A binder to this site on a DUF86 domain-containing protein faced a mixed chemical problem. The largely helical surface carried many acidic side chains and some arginines, interspersed with aliphatic residues, so nonpolar groups had to be covered without stranding the charges beside them. The binder was a nanobody (VHH) of 122 residues. All structures and binding effects described here were computed rather than measured, and the predictions may be mistaken.

Target sequence: MSRTEPELLRTALLHLDFIDEYASMDLEQSVVVDAIALRLAGMIDALSGLPAPVLDDLFGEDWSAMRGLRNRIAHGYHLVAPEVLRITVIEELPDVREIIESRLRTS

Starting nanobody sequence: QVQLVETGGGLVQAGGSLRLSCAASGNTKLILTMGWYRQAPGKQRELVAAILFTGKTNYADSVQGRFTISRDNAKNAVYLQMNSLTPEDTAVYFCNALKVLDFGSDDSQDYWGQGTQVTVSS

This is the structural model for those sequences.
Amino acid sequence: MSRTEPELLRTALLHLDFIDEYASMDLEQSVVVDAIALRLAGMIDALSGLPAPVLDDLFGEDWSAMRGLRNRIAHGYHLVAPEVLRITVIEELPDVREIIESRLRTS
Amino acid sequence: QVQLVETGGGLVQAGGSLRLSCAASGNTKLILTMGWYRQAPGKQRELVAAILFTGKTNYADSVQGRFTISRDNAKNAVYLQMNSLTPEDTAVYFCNALKVLDFGSDDSQDYWGQGTQVTVSS
């Protein structure tokens, strides 16, 4: 049974909600960073169920970067530097959340 | 593109202090590390101090205990407090920023300021 666009977007937001919770914890702890990485992968997997034209409209060139991150996580967390994950959470994910929320408000 | 502008250089007597400032402008997202390098005449550029966006610092041995780096992420600025200056600290000081190029990317790029002269007279 295929998932609808709103279902996929809400699934991505669920992962973002967990990341926000984990980001309030001690980011120096490896278990916290690992949990964030797994939730990032879950968010990207949910978004990957959307049609390519929708992903291009929402994220443009950032979508290719997100897929690259997902692939690195799949090959092992230690292929992604913890500091890169931390700055991504702080400085990129708020924009991703707003894009998803805006899409849900207008669909 | 990130532009870096240094201020605070000048002439100071040995034993004195200076505070360098550097502000980043342009596309300032994902600046992982900011720092200061210096180059004296006839020498290679060397790291003086660096600071991660988390606040973790790294200092050259020659400045440990005398220099303090700090960072204001909201202003995209880095500062170097230089105390107990000696003539050996005379150099052009360059601001540096290391920026991650894209969402979660392993690729990064260095950006450099034009440099500010620090001269310590005996």

Residues were numbered sequentially along each chain, without an antibody numbering scheme. In the starting model, CDR1 residues L30 and L32 lay against target I87, while K29 paired with target E92 and D95. In CDR2, F53 covered target R86, I87 and I90. In CDR3, F103 rested among target M66, L69, T88, E92 and L93. Each design was made from, and compared with, the best sequence so far, called the template.

Per the model, the CDR3 replacement D102R probably boosted affinity by a large margin. The aspartate had only rested against target A65, whereas the arginine lay along target D62 and formed a salt bridge with it. Neighbouring binder F103 gained contacts with target D62, A65 and R72, although binder K29 lost its salt bridge to E92. Exchanging a negative charge for a positive one near target carboxylates plausibly turned repulsion into attraction. This design became the template.

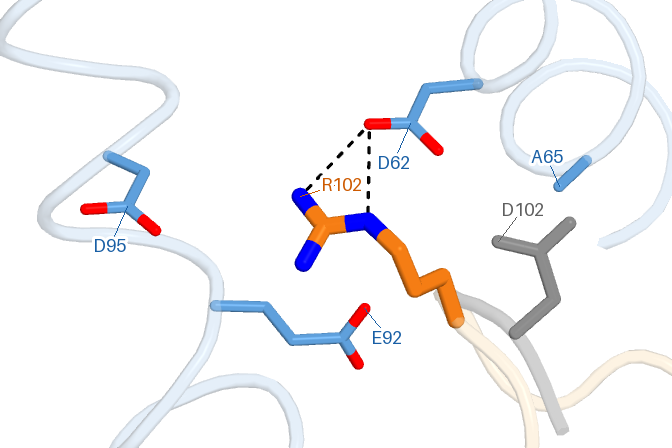
D102R beside target D62, A65, E92 and D95, with the old side chain in gray, the new one in orange and target residues in blue. Dashes in these pictures mark polar contacts in a single prediction; the discussion ignores those that don't recur across predictions.

The CDR2 replacements L52T and T57A together amounted to a predicted upgrade to binding. L52 had pressed against target E83, which the smaller threonine only grazed, and position 57 made no steady contact in either form. Binder L32 now reached target V84, and binder F53 shifted from R86 toward E91, leaving T54 against R86. A small polar residue may have suited the carboxylate of E83 better than leucine, but neither replacement was tested alone. Both were carried forward.

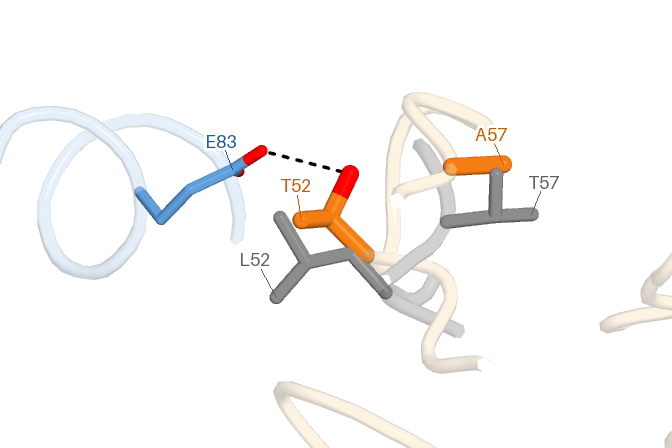
L52T and T57A, shown with target E83.

In silico, I31F in CDR1 lowered affinity sharply. Both isoleucine and phenylalanine made only marginal contact with target I87. Nearby, binder L30 lost its contact with target E92, and binder L32 its contact with V84. The ring may have disturbed the loop that presented these leucines, an indirect effect that its own contacts could not confirm. The template kept I31.

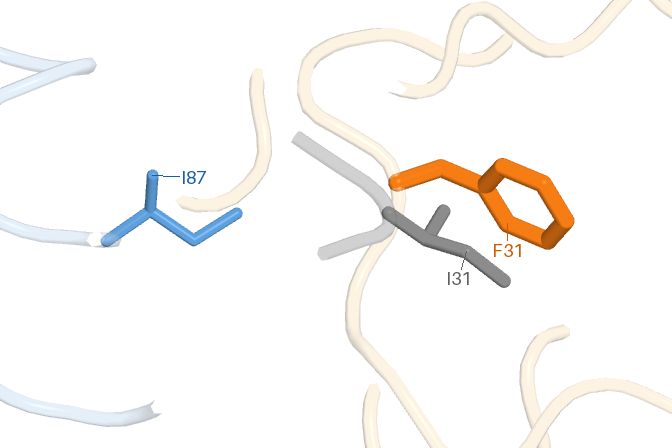
I31F, shown with target I87.

On the computed evidence, G104V in CDR3 seemed to hurt binding badly. Valine preserved the backbone hydrogen bond from glycine to target R72 and added contacts with target L69, V84 and T88, while binder F103 lost touch with L69 and T88. The added nonpolar contact thus brought no net benefit. A β-branched residue may have restricted a backbone that needed the freedom of a smaller one. Glycine was retained.

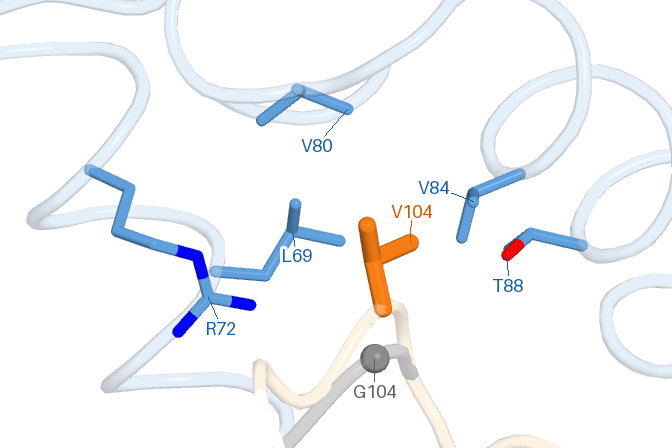
G104V among target L69, R72, V80, V84 and T88.

Following the CDR3 replacements F103W and S105I, the nanobody was expected to bind much less tightly. Tryptophan kept most contacts of the phenylalanine, including backbone hydrogen bonds to target R72 and E92, but touched L93 instead of L69. Isoleucine rested on target A65 as serine had, and binder L32 lost target V84. The larger indole may have fitted poorly, but these modest differences did not establish which replacement was responsible. Neither was kept.

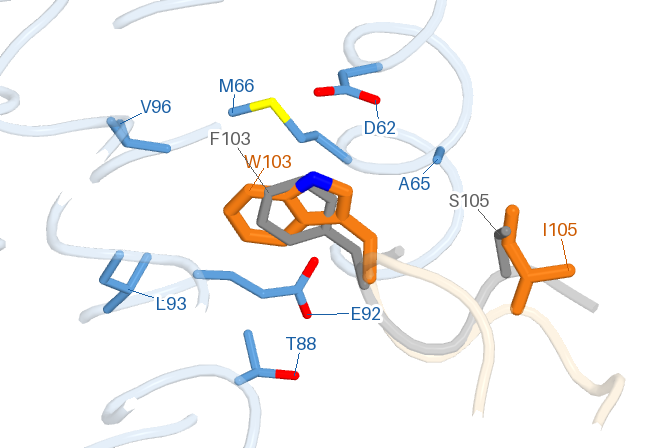
F103W and S105I, shown with target D62, A65, M66, T88, E92, L93 and V96.

According to the model, L32F in CDR1 probably caused a large drop in affinity. Leucine had spanned target E83, V84 and I87, whereas phenylalanine reached only E83 and V84. A new salt bridge between binder K56 and target E83 did not compensate. The flat ring presumably matched this aliphatic helix surface less well than a branched side chain, and the template was unchanged.

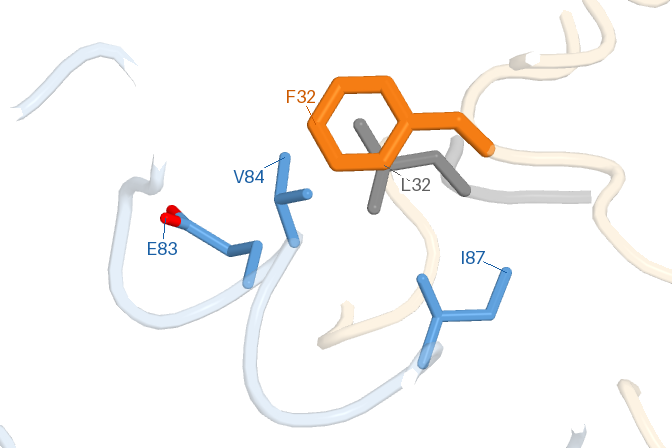
L32F beside target E83, V84 and I87.

L30G in CDR1, combined with F103S in CDR3, represented a severe downgrade in predicted binding. In the template, L30 lay against target I87 and E92 with a backbone hydrogen bond to E91, and F103 occupied the patch around target M66, L69, T88 and V96. The new design could not be placed on the target with confidence. Removing both hydrophobic side chains probably left too little to anchor it, although their separate contributions were unresolved. The design was discarded.

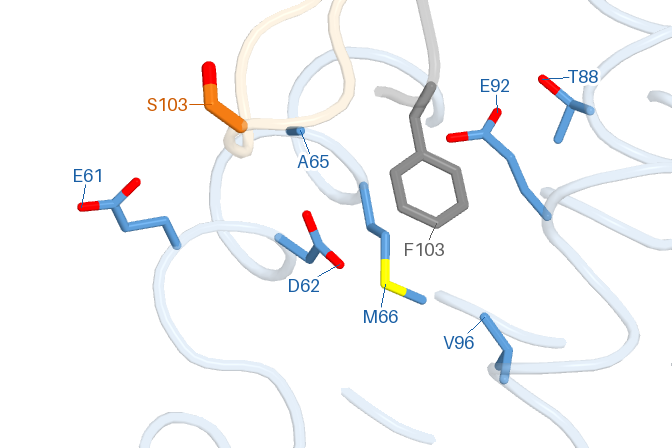
F103S, laid onto the earlier design's pose, with target E61, D62, A65, M66, T88, E92 and V96.

In the calculations, L32Q reduced affinity greatly. Glutamine remained against target E83 but gave up the contacts that leucine had made with V84 and I87. Its polar amide was probably a poor partner for these aliphatic residues, which suggested that similar size was not enough at this position. Leucine stayed in the template.

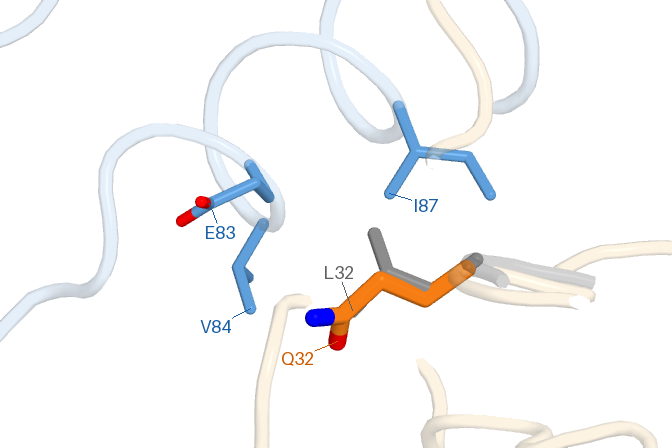
L32Q beside target E83, V84 and I87.

As modelled, L30F appeared to impair binding severely. Leucine had fitted against target I87 and E92 while its backbone bonded to E91, but with phenylalanine no reliable binding orientation emerged. The ring may have been too bulky to let that backbone approach the helix, though there were no dependable contacts with which to check this. The replacement was not adopted.

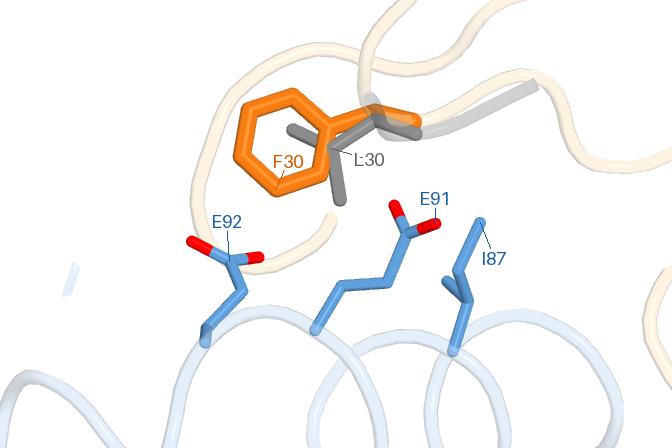
L30F, shown with target I87, E91 and E92.

With R102M in CDR3, the nanobody was predicted to bind far less tightly. In the template, the arginine formed salt bridges with target D62 and E92. Methionine merely brushed these residues and A65. Because it offered a long, flexible side chain without a charge, the result pointed to the guanidinium group as the useful part of arginine. R102 was retained.

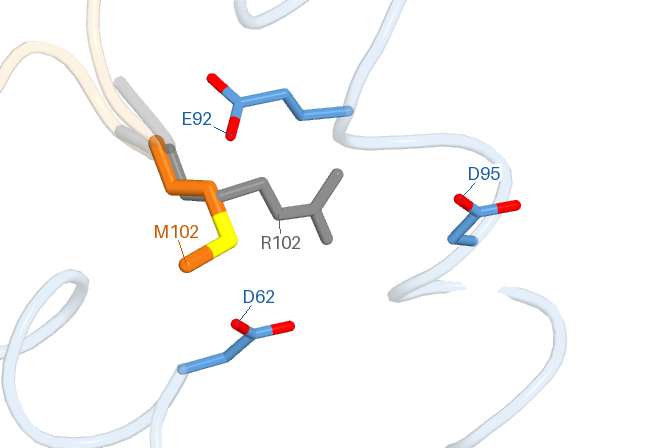
R102M near target D62, E92 and D95.

Per the model, R102N probably lowered affinity by a wide margin as well. Asparagine lost the salt bridges to target D62 and E92 and only skimmed D62 and A65. Its amide could in principle donate hydrogen bonds, but a short, neutral group was apparently no substitute for a long cationic one. The template again kept arginine.

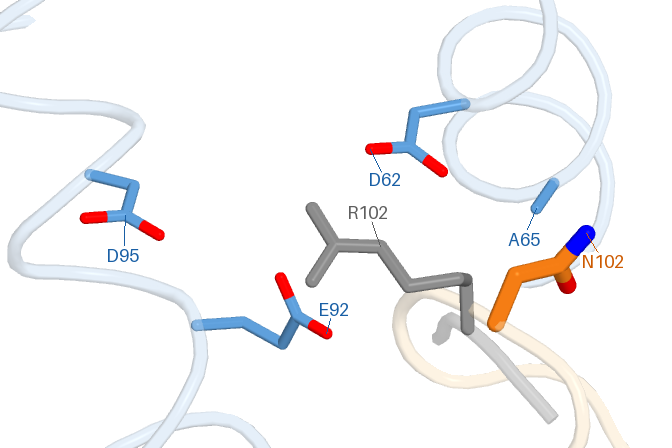
R102N near target D62, A65, E92 and D95.

The CDR2 replacement F53V counted as a neutral change in predicted binding. Valine maintained the contacts of phenylalanine with target I87 and I90 and relinquished only E91. Covering the isoleucines therefore seemed to be the main role of this position, and an aromatic ring was not evidently required. With no gain, the template kept F53.

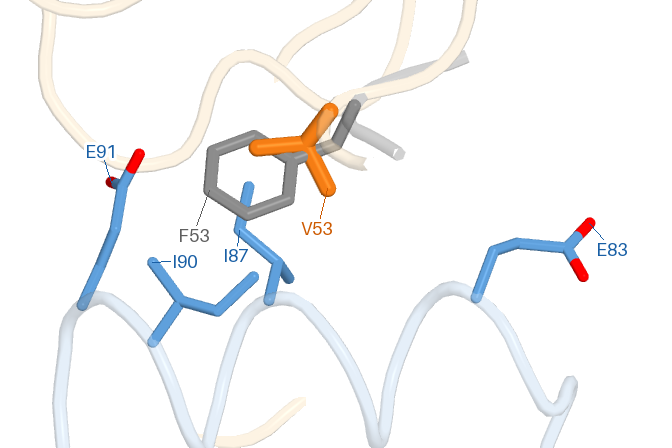
F53V beside target E83, I87, I90 and E91.

In silico, L101G in CDR3 raised affinity. Neither leucine nor glycine made steady contact with the target, but the adjacent binder R102 now lay against target D62 in addition to pairing with its charge. Glycine may have given the loop freedom to seat the arginine more closely, so the benefit was presumably indirect. This design became the new template.

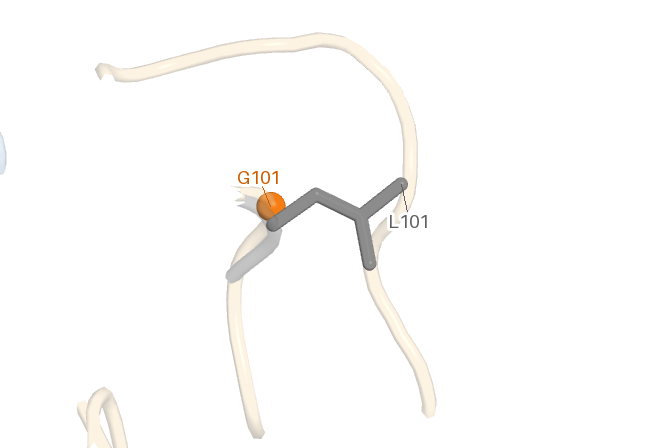
L101G, with no target residue close enough to be drawn.

Judged from the prediction, I31V in CDR1 seemed binding-neutral. Isoleucine had grazed target I87 and E91, and valine grazed only I87. Binder K29 lost its salt bridge to target D95, and binder F103 its contact with L69, without evident cost. Unlike the earlier phenylalanine, a smaller β-branched residue perhaps preserved the shape of the loop. The template was left as it stood.

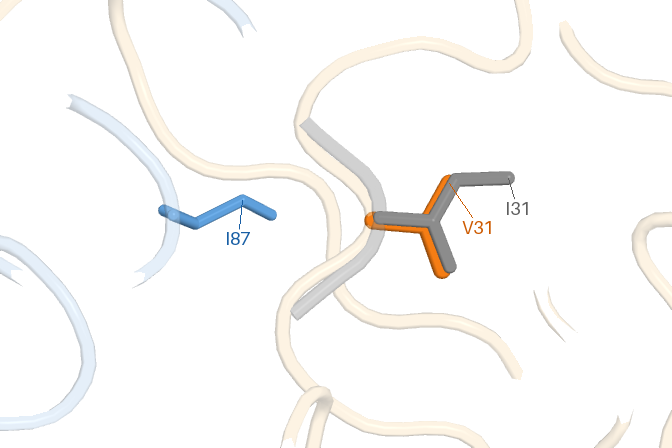
I31V, shown with target I87.

After L30M in CDR1 and R102Y in CDR3, the nanobody was expected to bind less tightly. Methionine reproduced the contacts of leucine with target I87, E91 and E92. Tyrosine rested on target E92 but forfeited the salt bridge to D62, and binder F103 also lost contact with D62. Loss of the charge was the likelier cause, given the other replacements at position 102, although a cost from methionine could not be excluded. Neither was carried forward.

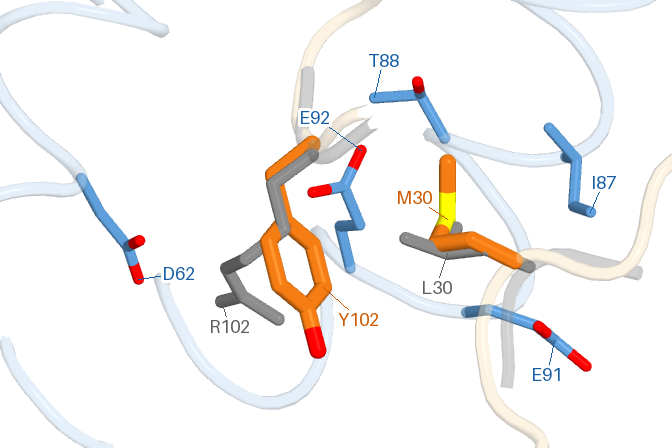
L30M and R102Y, shown with target D62, I87, T88, E91 and E92.

By the model's estimate, G104Y probably weakened binding. Tyrosine kept the backbone hydrogen bond to target R72 and added contact with V84. However, binder L32 lost target I87, and binder T54 lost a hydrogen bond that it made to target E28 in the template. As with valine, extra bulk here did not pay, possibly because it altered how the loops met the target. Glycine remained.

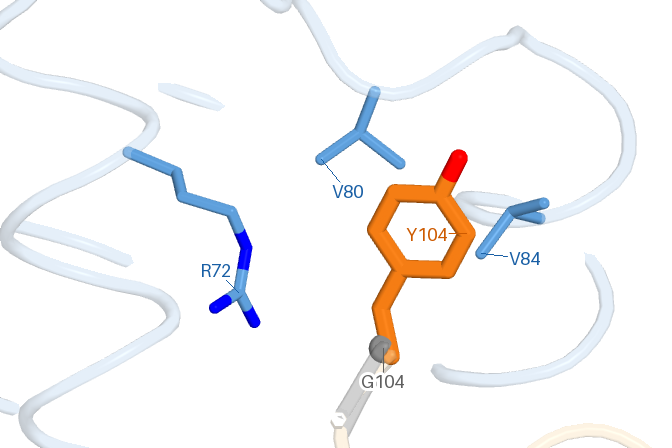
G104Y near target R72, V80 and V84.

L32Y was a major downgrade to computed binding. Tyrosine touched only target E83, abandoning V84 and I87, and the hydrogen bond from binder T54 to target E28 disappeared. Together with the phenylalanine and glutamine designs, this suggested that the position needed both the shape and the nonpolar character of leucine, which was retained.

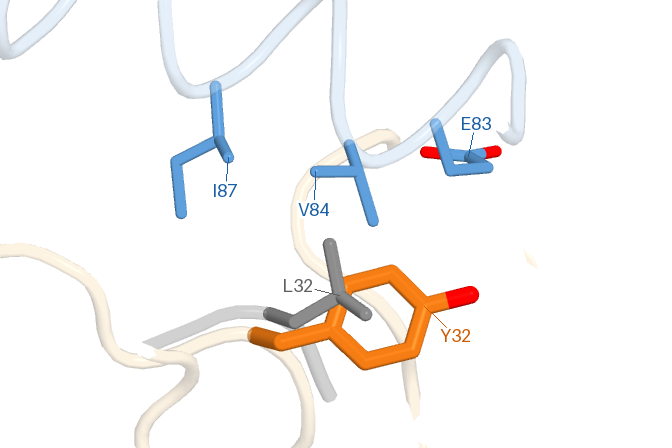
L32Y beside target E83, V84 and I87.

In silico, the CDR3 replacements G104A and S105K together left affinity essentially unaltered. Alanine maintained the backbone hydrogen bond to target R72, which lysine, like serine, only grazed. Binder L32 lost target I87, and binder F103 lost L69 and T88. The same losses had accompanied weaker predicted binding in earlier designs, so they alone could not explain those outcomes. A methyl group at position 104 appeared tolerable, at least in this combination. Neither replacement was adopted.

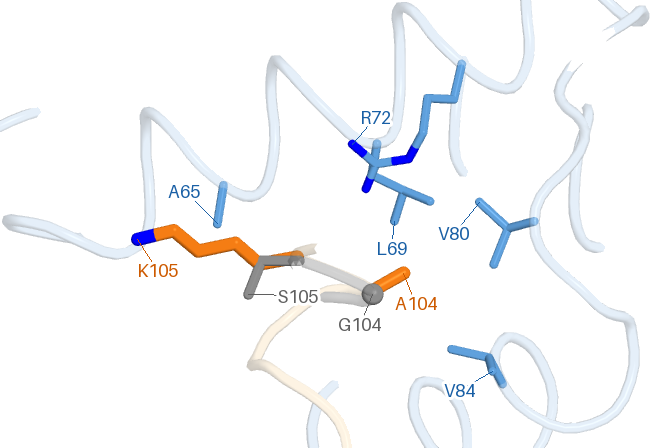
G104A and S105K, shown with target A65, L69, R72, V80 and V84.

The best design overall carried L52T, T57A, L101G and D102R. Its predicted binding was far better than that of the starting nanobody, and its interface was modelled with confidence. In that model, binder T52 hydrogen-bonded to target E83, and binder T54 to both E28 and E83.

Final nanobody sequence: QVQLVETGGGLVQAGGSLRLSCAASGNTKLILTMGWYRQAPGKQRELVAAITFTGKANYADSVQGRFTISRDNAKNAVYLQMNSLTPEDTAVYFCNALKVGRFGSDDSQDYWGQGTQVTVSS

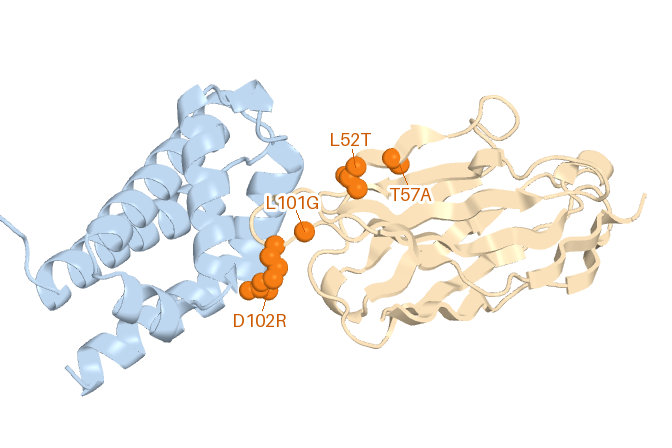
The whole final complex, with the target in pale blue, the binder in pale orange and side chains that differ from the start as orange spheres.

Taken together, the predictions favored hydrophobic side chains of closely matched shape, flanked by polar groups that satisfied the target's carboxylates. In CDR3, they favored arginine at position 102 against target D62, preceded by glycine at 101. Phenylalanine at 103 covered the patch around target M66, L69, T88 and V96, although it was only ever replaced alongside another residue. Position 104 was best kept small, with its backbone bonded to target R72. In CDR1, the predictions favored leucines at 30 and 32 along the target helix bearing V84 and I87. In CDR2, either phenylalanine or valine at 53 served to cover target I87 and I90, and the favored design placed threonines near E83. The features to avoid were an acidic or uncharged residue at 102, aromatic rings at 30, 31 or 32, a polar residue at 32, and bulky or branched side chains at 104.